# Binder replacements against a Dehalococcoidia protein

The target is the mycothiol-dependent maleylpyruvate isomerase metal-binding domain-containing protein of a Dehalococcoidia bacterium.

Target sequence: MRPSTKELLDSIAEALDSRVAPTVTDPWAASSLRSIGTLLNHLSVRVESELTILAEGNADLREVLADACDRLEGRATPSRPSMRADMQALLLEMDSRGTDGVATVALLEEASRALNEQTERLVRVVHEDRGSLGDGVHEELLGSLRRYFERQREREAPLYEALAGPMF

Starting minibinder sequence: MSAKEIDKKVDEAWEKVKKHPIKKLIFQWMLIAKLFRNPDELAKNVKKEGIDSKKLLKKLKFILKGQGAEDFLVILEEKLLQ

All structures and binding effects here are computed, not measured, and may be mistaken.

## 1. His20Trp, Trp29Phe, Ile75Phe

Problem: Is the His20Trp, Trp29Phe, Ile75Phe mutant predicted to bind the target more tightly than the template (the best binder so far, initially the starting design)?

Solution: No; predicted binding is much weaker. In the template, His20 hydrogen-bonds to target Trp28 and Ser32, Trp29 lies against target Leu39, His42 and Leu163, and Ile75 meets target Phe149. The mutant cannot be placed reliably, so the loss cannot be traced to one site.

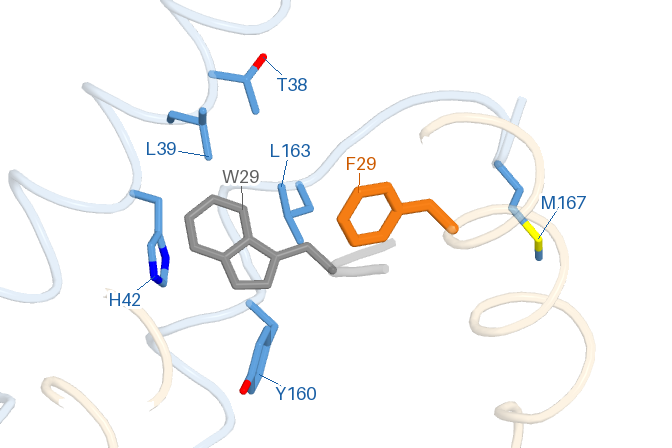
Trp29Phe is laid onto the template's pose near target Leu39, His42 and Leu163, with the old side chain gray, the new one orange and target residues blue. The close-ups each come from a single predicted structure, whose polar contacts are dashed; the description keeps to bonds found in a majority of the models.

## 2. Lys61Phe, Ile75Trp

Problem: Is Lys61Phe with Ile75Trp predicted to be affinity-enhancing, affinity-reducing or affinity-neutral?

Solution: Affinity-neutral in the model, so the template stays. Binder position 61 loses its salt bridge to target Glu120, while the larger Trp75 reaches beyond target Phe149 to Val123, Leu142, Leu145 and Arg146. Extra nonpolar contact may offset the lost charge pair.

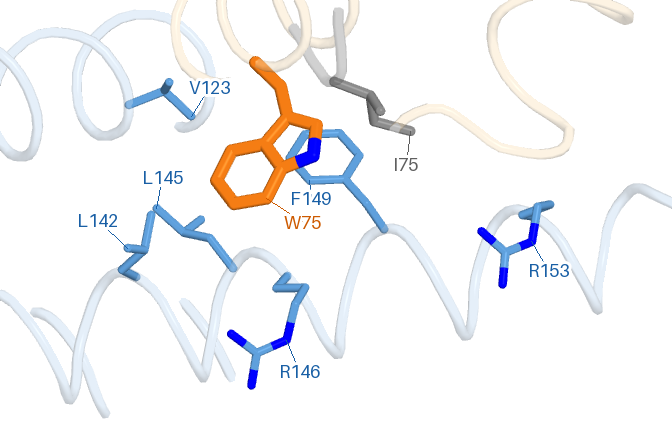
Ile75Trp is shown with target Val123, Leu142, Leu145, Arg146 and Phe149.

## 3. Lys23Ile, Ile26Phe, Glu78Asn

Problem: Which label fits Lys23Ile, Ile26Phe and Glu78Asn together: beneficial, detrimental or neutral?

Solution: Strongly detrimental to predicted binding. The template's Lys23 hydrogen-bonds to target Ser31, Ile26 rests on target Ser35, Thr38 and Leu39, and Glu78 forms a salt bridge with target Arg146. Isoleucine cannot make that hydrogen bond, nor asparagine that bridge, though no dependable structure shows which change matters.

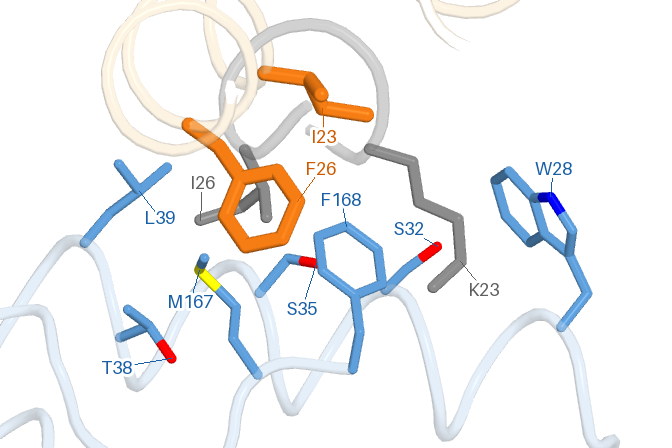
Ile26Phe and Lys23Ile appear with target Trp28, Ser32, Ser35, Thr38 and Leu39.

## 4. Asp71Asn

Problem: Is the Asp71Asn mutant expected to bind more tightly than the template?

Solution: No, predicted binding is essentially unchanged, and Asp71 stays. This binder aspartate hydrogen-bonds to target Gln152 but sits near the like charge of target Glu156. Neutral asparagine bonds to target Asn116 and Tyr148 instead, apparently an even exchange.

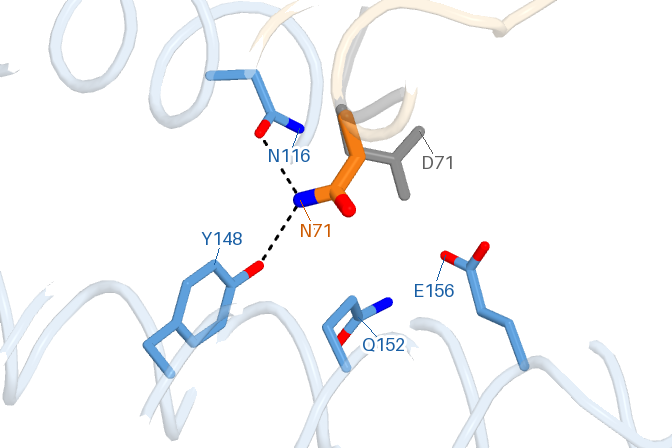
Asp71Asn is shown with target Asn116, Tyr148, Gln152 and Glu156.

## 5. Lys23Glu, Arg37Ile, Ile75Leu

Problem: Are Lys23Glu, Arg37Ile and Ile75Leu together expected to enhance affinity, reduce it or leave it alone?

Solution: They sharply reduce predicted affinity. Lys23Glu reverses a binder charge beside target Trp28, Ser31 and Ser32. The template's Arg37 has a backbone hydrogen bond with target Arg153, and its Ile75 contacts target Phe149. The mutant's placement is uncertain, leaving the cause open.

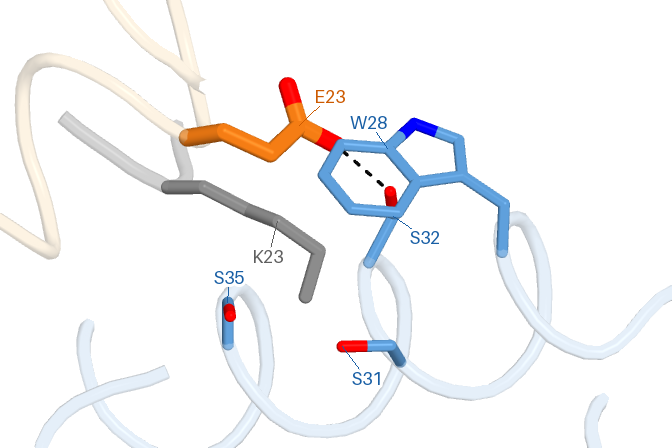
Lys23Glu appears with target Trp28, Ser31, Ser32 and Ser35.

## 6. Ile26Gln, Leu35Lys, Glu78Arg

Problem: Is the combination Ile26Gln, Leu35Lys, Glu78Arg beneficial, detrimental or neutral?

Solution: Detrimental, by prediction. Glu78, on the binder's fourth helix, pairs with target Arg146 and hydrogen-bonds to target His127, so an arginine here might be repelled. Binder position 26 also turns polar beside target Leu39, while Leu35 has no steady contact to lose. No reliable complex is available to check these ideas.

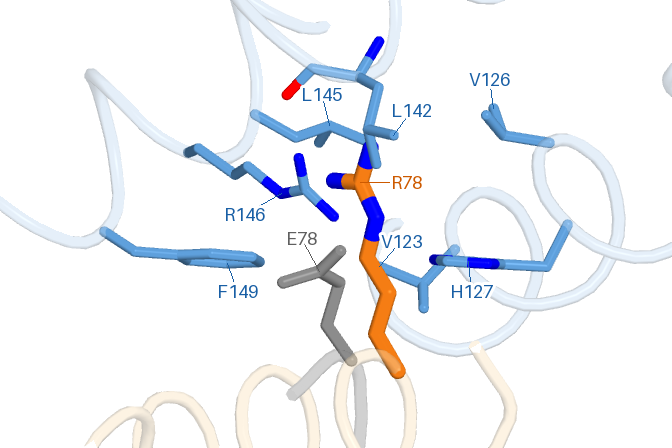
Glu78Arg is laid onto the template's pose near target His127, Arg146 and Phe149.

## 7. Lys23Leu, Leu35Glu, Phe36Leu

Problem: Does the Lys23Leu, Leu35Glu, Phe36Leu mutant bind more tightly than the template in the model?

Solution: No, modelled binding is about the same, and the template is kept. Binder Leu23 retains contact with target Trp28 but gives up Ser31 and Ser32, suggesting that the lysine's hydrogen bond is dispensable. Binder Glu35 only grazes target Met167, and position 36 loses a marginal contact with target Arg153.

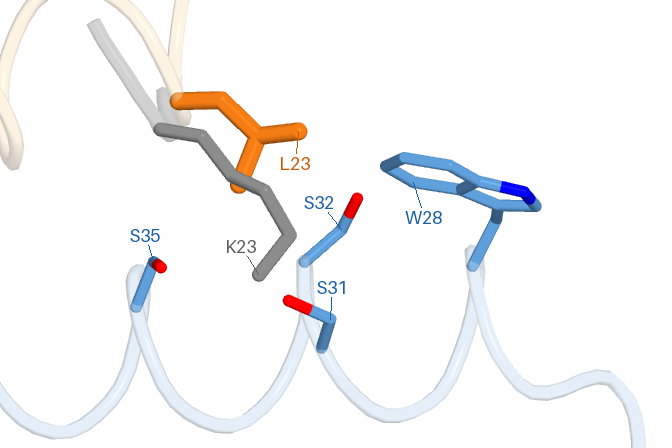
Lys23Leu is shown with target Trp28, Ser31, Ser32 and Ser35.

## 8. Trp29Ser, Phe36Trp, Val74Gln

Problem: Is the predicted effect of Trp29Ser, Phe36Trp and Val74Gln affinity-enhancing, affinity-reducing or affinity-neutral?

Solution: Strongly affinity-reducing, as computed. The binder loses a large ring next to target Leu39 and gains bulk near target Arg153. Its Val74, which fits against target Thr119, Glu120 and Phe149, becomes longer and polar. Any of these could disturb packing, and the mutant's own contacts are unresolved.

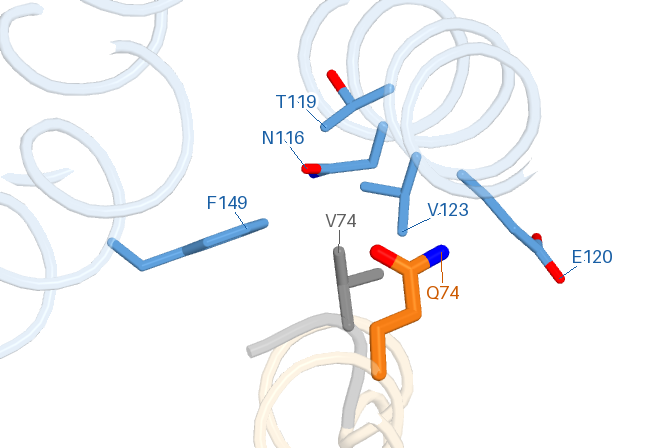
Val74Gln appears with target Thr119, Glu120, Val123 and Phe149.

## 9. Ala33Val, Glu78Arg

Problem: Which describes Ala33Val with Glu78Arg: beneficial, detrimental or neutral?

Solution: Highly detrimental in the prediction. The template's Ala33 nestles against target Tyr160 and Leu163, where branched valine may not fit. Glu78Arg again removes the partner of target Arg146. Both explanations are inferences, since the mutant has no trustworthy bound structure.

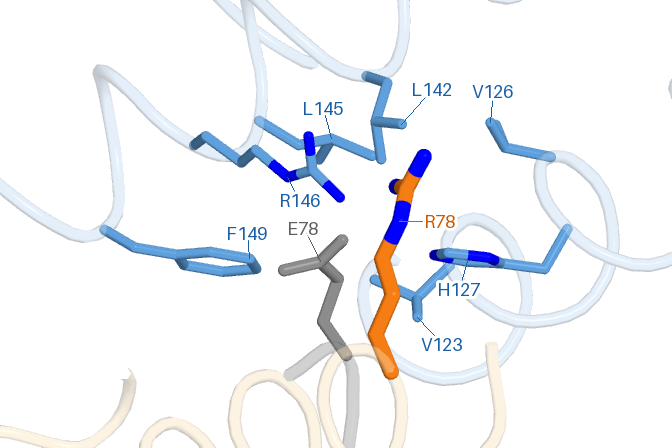
Glu78Arg is overlaid on the template's pose beside target Val123, His127 and Arg146.

## 10. Asn38Gly, Glu78Arg

Problem: Is the Asn38Gly, Glu78Arg mutant predicted to bind more tightly than the template?

Solution: No; computed binding is far weaker, with no reliable placement. Binder Asn38 only brushes target Arg153, although glycine could loosen the binder's second helix. Glu78Arg is common to three weaker mutants, which suggests that a positive charge opposite target Arg146 is costly, though none tests it alone.

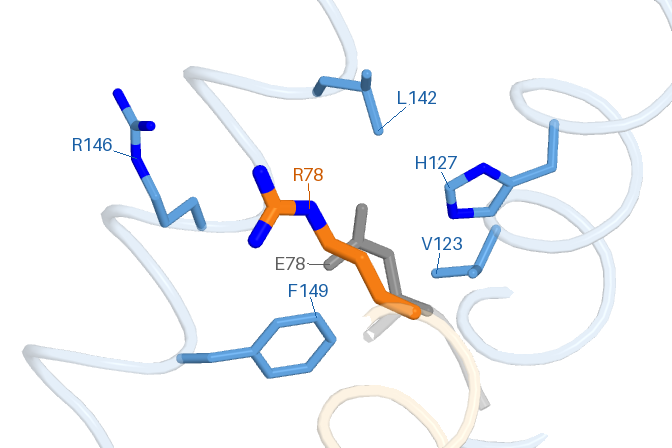
Glu78Arg is shown with target His127, Leu142, Arg146 and Phe149.

## 11. Val10Ala, Lys23Met, Phe27Met

Problem: Do Val10Ala, Lys23Met and Phe27Met together raise, lower or preserve predicted affinity?

Solution: They greatly lower predicted affinity. In the template, Phe27 lies against target Met167 and Phe168, and Val10 lightly touches the latter. Since leucine is tolerated at binder position 23 in mutant 7, thinning this hydrophobic contact is a plausible cause, but the modelled complex is too uncertain to confirm it.

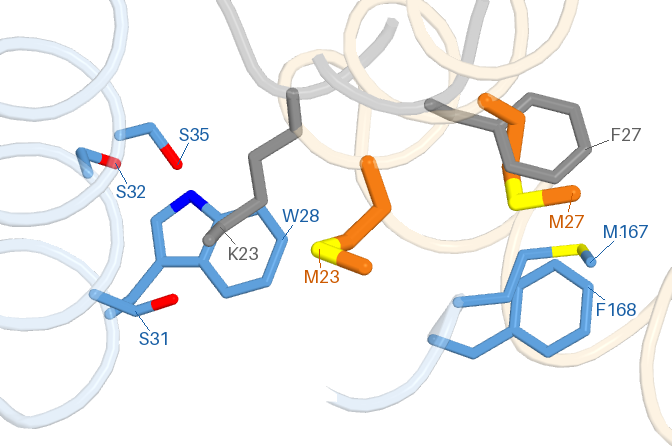
Lys23Met and Phe27Met are laid onto the template's pose near target Trp28, Ser31, Met167 and Phe168.

## 12. Ile26Val, Leu81Gln

Problem: Is Ile26Val with Leu81Gln beneficial, detrimental or neutral?

Solution: Detrimental to expected binding. Valine shortens the binder side chain facing target Ser35, Thr38 and Leu39, and glutamine replaces a leucine resting on target His127. Both may reduce nonpolar contact, although the new contacts cannot be assigned.

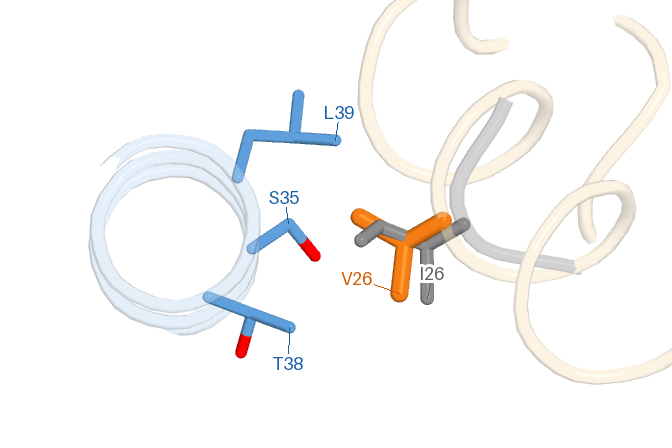
Ile26Val appears with target Ser35, Thr38 and Leu39.

## 13. Leu31Phe, Ala33Leu, Leu81Ile

Problem: Are Leu31Phe, Ala33Leu and Leu81Ile jointly predicted to be affinity-enhancing, affinity-reducing or affinity-neutral?

Solution: Affinity-reducing, by a wide predicted margin. The template's Leu31 skims target Met167, and its Leu81 contacts target His127. As in mutant 9, binder Ala33 grows and may crowd target Tyr160 and Leu163. With three replacements and no dependable structure, that reading is tentative.

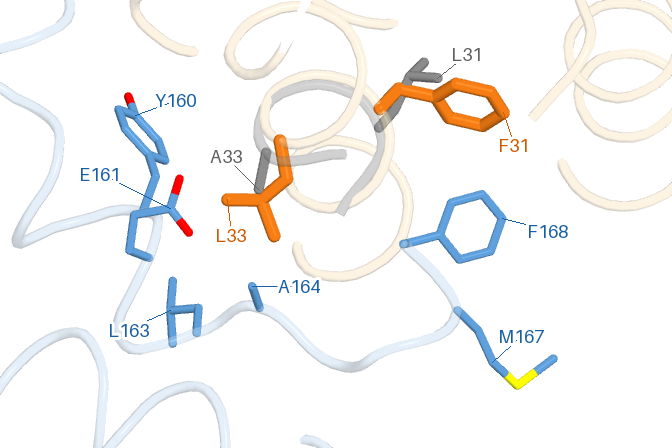
Ala33Leu and Leu31Phe are shown with target Tyr160, Leu163 and Met167.

## 14. Lys61Tyr

Problem: Is the Lys61Tyr mutant expected to bind more tightly than the template?

Solution: No; predicted binding is weaker. Lys61, on the binder's third helix, forms a salt bridge with target Glu120 despite the nearby positive charge of target Arg124. Tyrosine finds no stable partner. The bridge therefore seems useful, and Trp75 may have compensated for its loss in mutant 2.

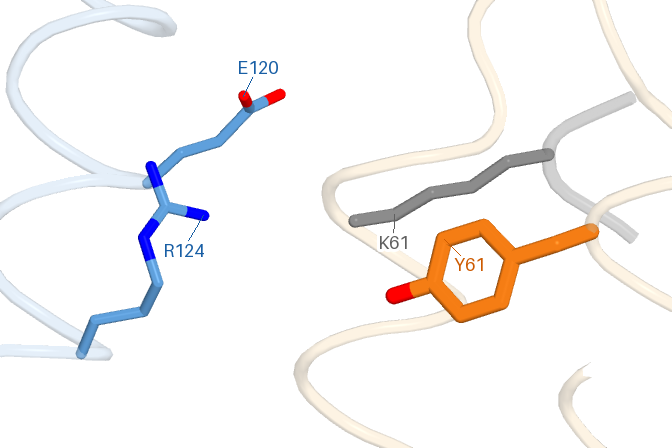
Lys61Tyr appears with target Glu120 and Arg124.

## 15. Lys34Tyr

Problem: Which label fits Lys34Tyr: beneficial, detrimental or neutral?

Solution: Strongly beneficial in the prediction, and this mutant becomes the template. Local contacts do not explain the gain: binder Lys34 touches target Met167, whereas Tyr34 has no consistent partner. Elsewhere, binder Trp29 gains contact with target Tyr160, binder Phe36 meets target Ala157, and binder Arg37 trades its backbone hydrogen bond with target Arg153 for a bond to the backbone of target Leu163. Tyrosine may help indirectly by changing how the second helix sits.

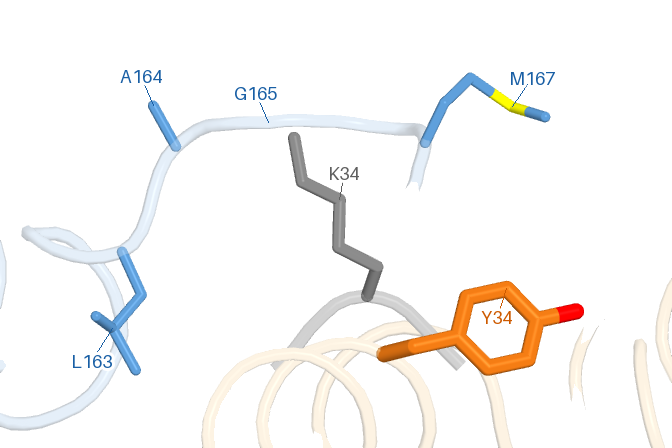
Lys34Tyr is shown with target Leu163, Ala164, Gly165 and Met167.

## 16. Ile26His, Phe72Ile

Problem: Is the Ile26His, Phe72Ile mutant predicted to bind more tightly than the template carrying Tyr34?

Solution: Yes, predicted binding is much tighter, and both replacements join the template. Binder His26 keeps the contacts with target Ser35, Thr38 and Leu39 and adds a hydrogen bond to Ser35, so a polar ring seems to suit this partly polar patch. Binder Ile72 loses the phenylalanine's contacts with target Glu156 and Tyr160. Meanwhile, binder Lys23 bonds to target Ser35, and binder Asp40 forms a salt bridge with target Arg153. Neither replacement can be credited alone.

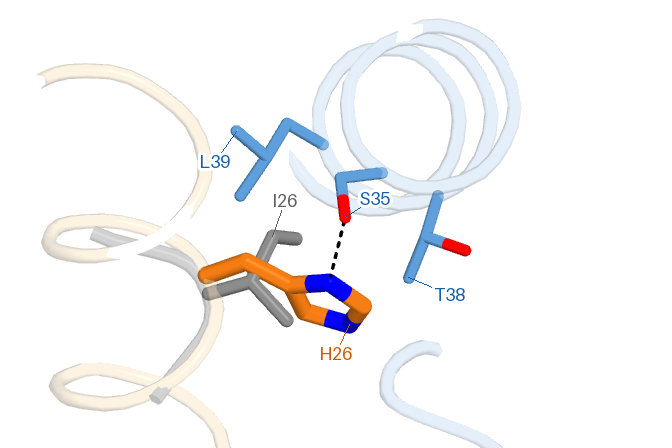
Ile26His appears with target Ser35, Thr38 and Leu39.

## 17. Trp29Gln, Phe36Asn, Lys54Glu

Problem: Is adding Trp29Gln, Phe36Asn and Lys54Glu expected to be affinity-enhancing, affinity-reducing or affinity-neutral?

Solution: Affinity-enhancing in the model, and all three are carried forward. Binder Glu54 forms a salt bridge with target Arg124, where lysine had no lasting contact. Binder Asn36 has fewer packing partners than phenylalanine but still meets target Tyr160 and adds a hydrogen bond to the backbone of target Arg153. Binder position 29 shifts from target Leu39, His42 and Leu43 to Leu163. The polar gains may outweigh the lost aromatic packing, though each replacement's share is unknown.

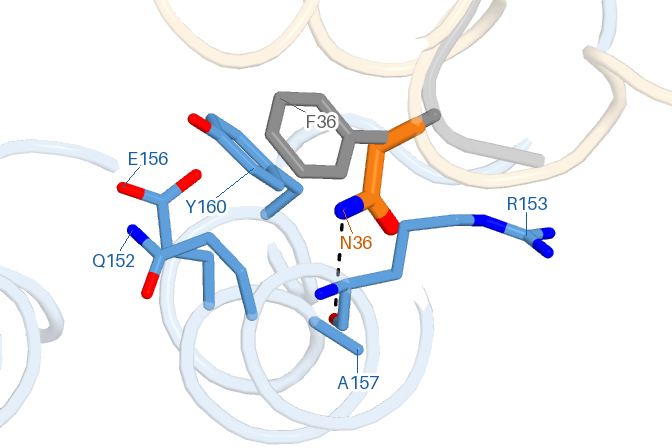
Phe36Asn is shown with target Arg153, Glu156, Ala157 and Tyr160.

## 18. Asp71Asn, Ile75Asn

Problem: Is Asp71Asn with Ile75Asn beneficial, detrimental or neutral?

Solution: Neutral by prediction, so neither is kept. Binder Asn71 again swaps target Gln152 for Asn116 and Tyr148. Binder Asn75 still touches target Phe149 but no longer Arg153, which also loses its salt bridge with binder Asp40. Relief of like-charge repulsion, such as that near target Glu156, may balance these losses.

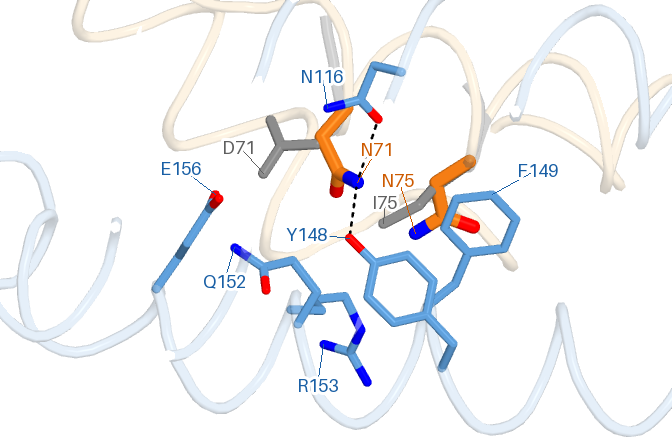
Asp71Asn and Ile75Asn appear with target Asn116, Tyr148, Phe149, Gln152 and Arg153.

## What the target favors

The best design is mutant 17, which carries Ile26His, Trp29Gln, Lys34Tyr, Phe36Asn, Lys54Glu and Phe72Ile and is predicted to bind far better than the start.

Final sequence: MSAKEIDKKVDEAWEKVKKHPIKKLHFQQMLIAYLNRNPDELAKNVKKEGIDSEKLLKKLKFILKGQGAEDILVILEEKLLQ

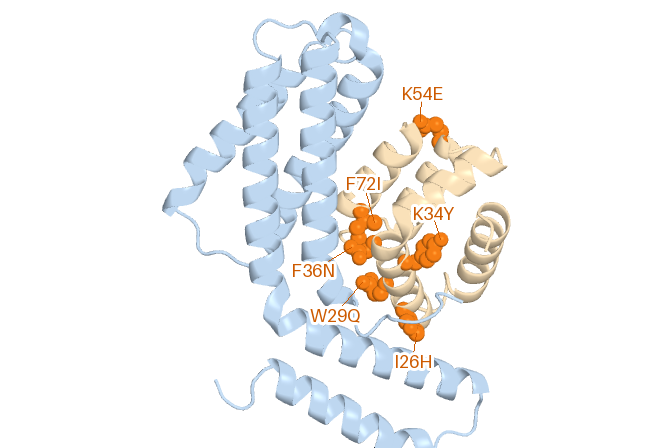
The whole final complex shows the target in pale blue and the binder in pale orange, with side chains that differ from the start as orange spheres.

The binder's second and fourth helices carry most of the modelled interface. On the second, the predictions favor histidine at 26, which both packs and hydrogen-bonds at target Ser35, and nonpolar Phe27, Met30 and Ile32 along the target surface formed by Tyr160, Leu163 and Met167. Position 33 appears to need a small side chain. Tyr34, which touches target Met167 in the final complex, is the only replacement with a gain shown in isolation. Gln29 and Asn36 are favored in combination with Glu54, and Ile72 in combination with His26.

On the third and fourth helices, the predictions favor complementary charges: binder Glu54 and Glu77 opposite target Arg124, binder Lys61 opposite target Glu120, and binder Glu78 opposite target Arg146. Binder Val74 and Ile75 cover target Phe149, although position 75 accepts tryptophan or asparagine in the combinations tried. Binder position 71 takes either aspartate or asparagine.

The predictions argue against an aromatic residue at binder position 61 without compensation. Less certainly, because these replacements always come with others, they also disfavor arginine at 78, larger side chains at 33, glutamine at 74 and loss of the ring at 27.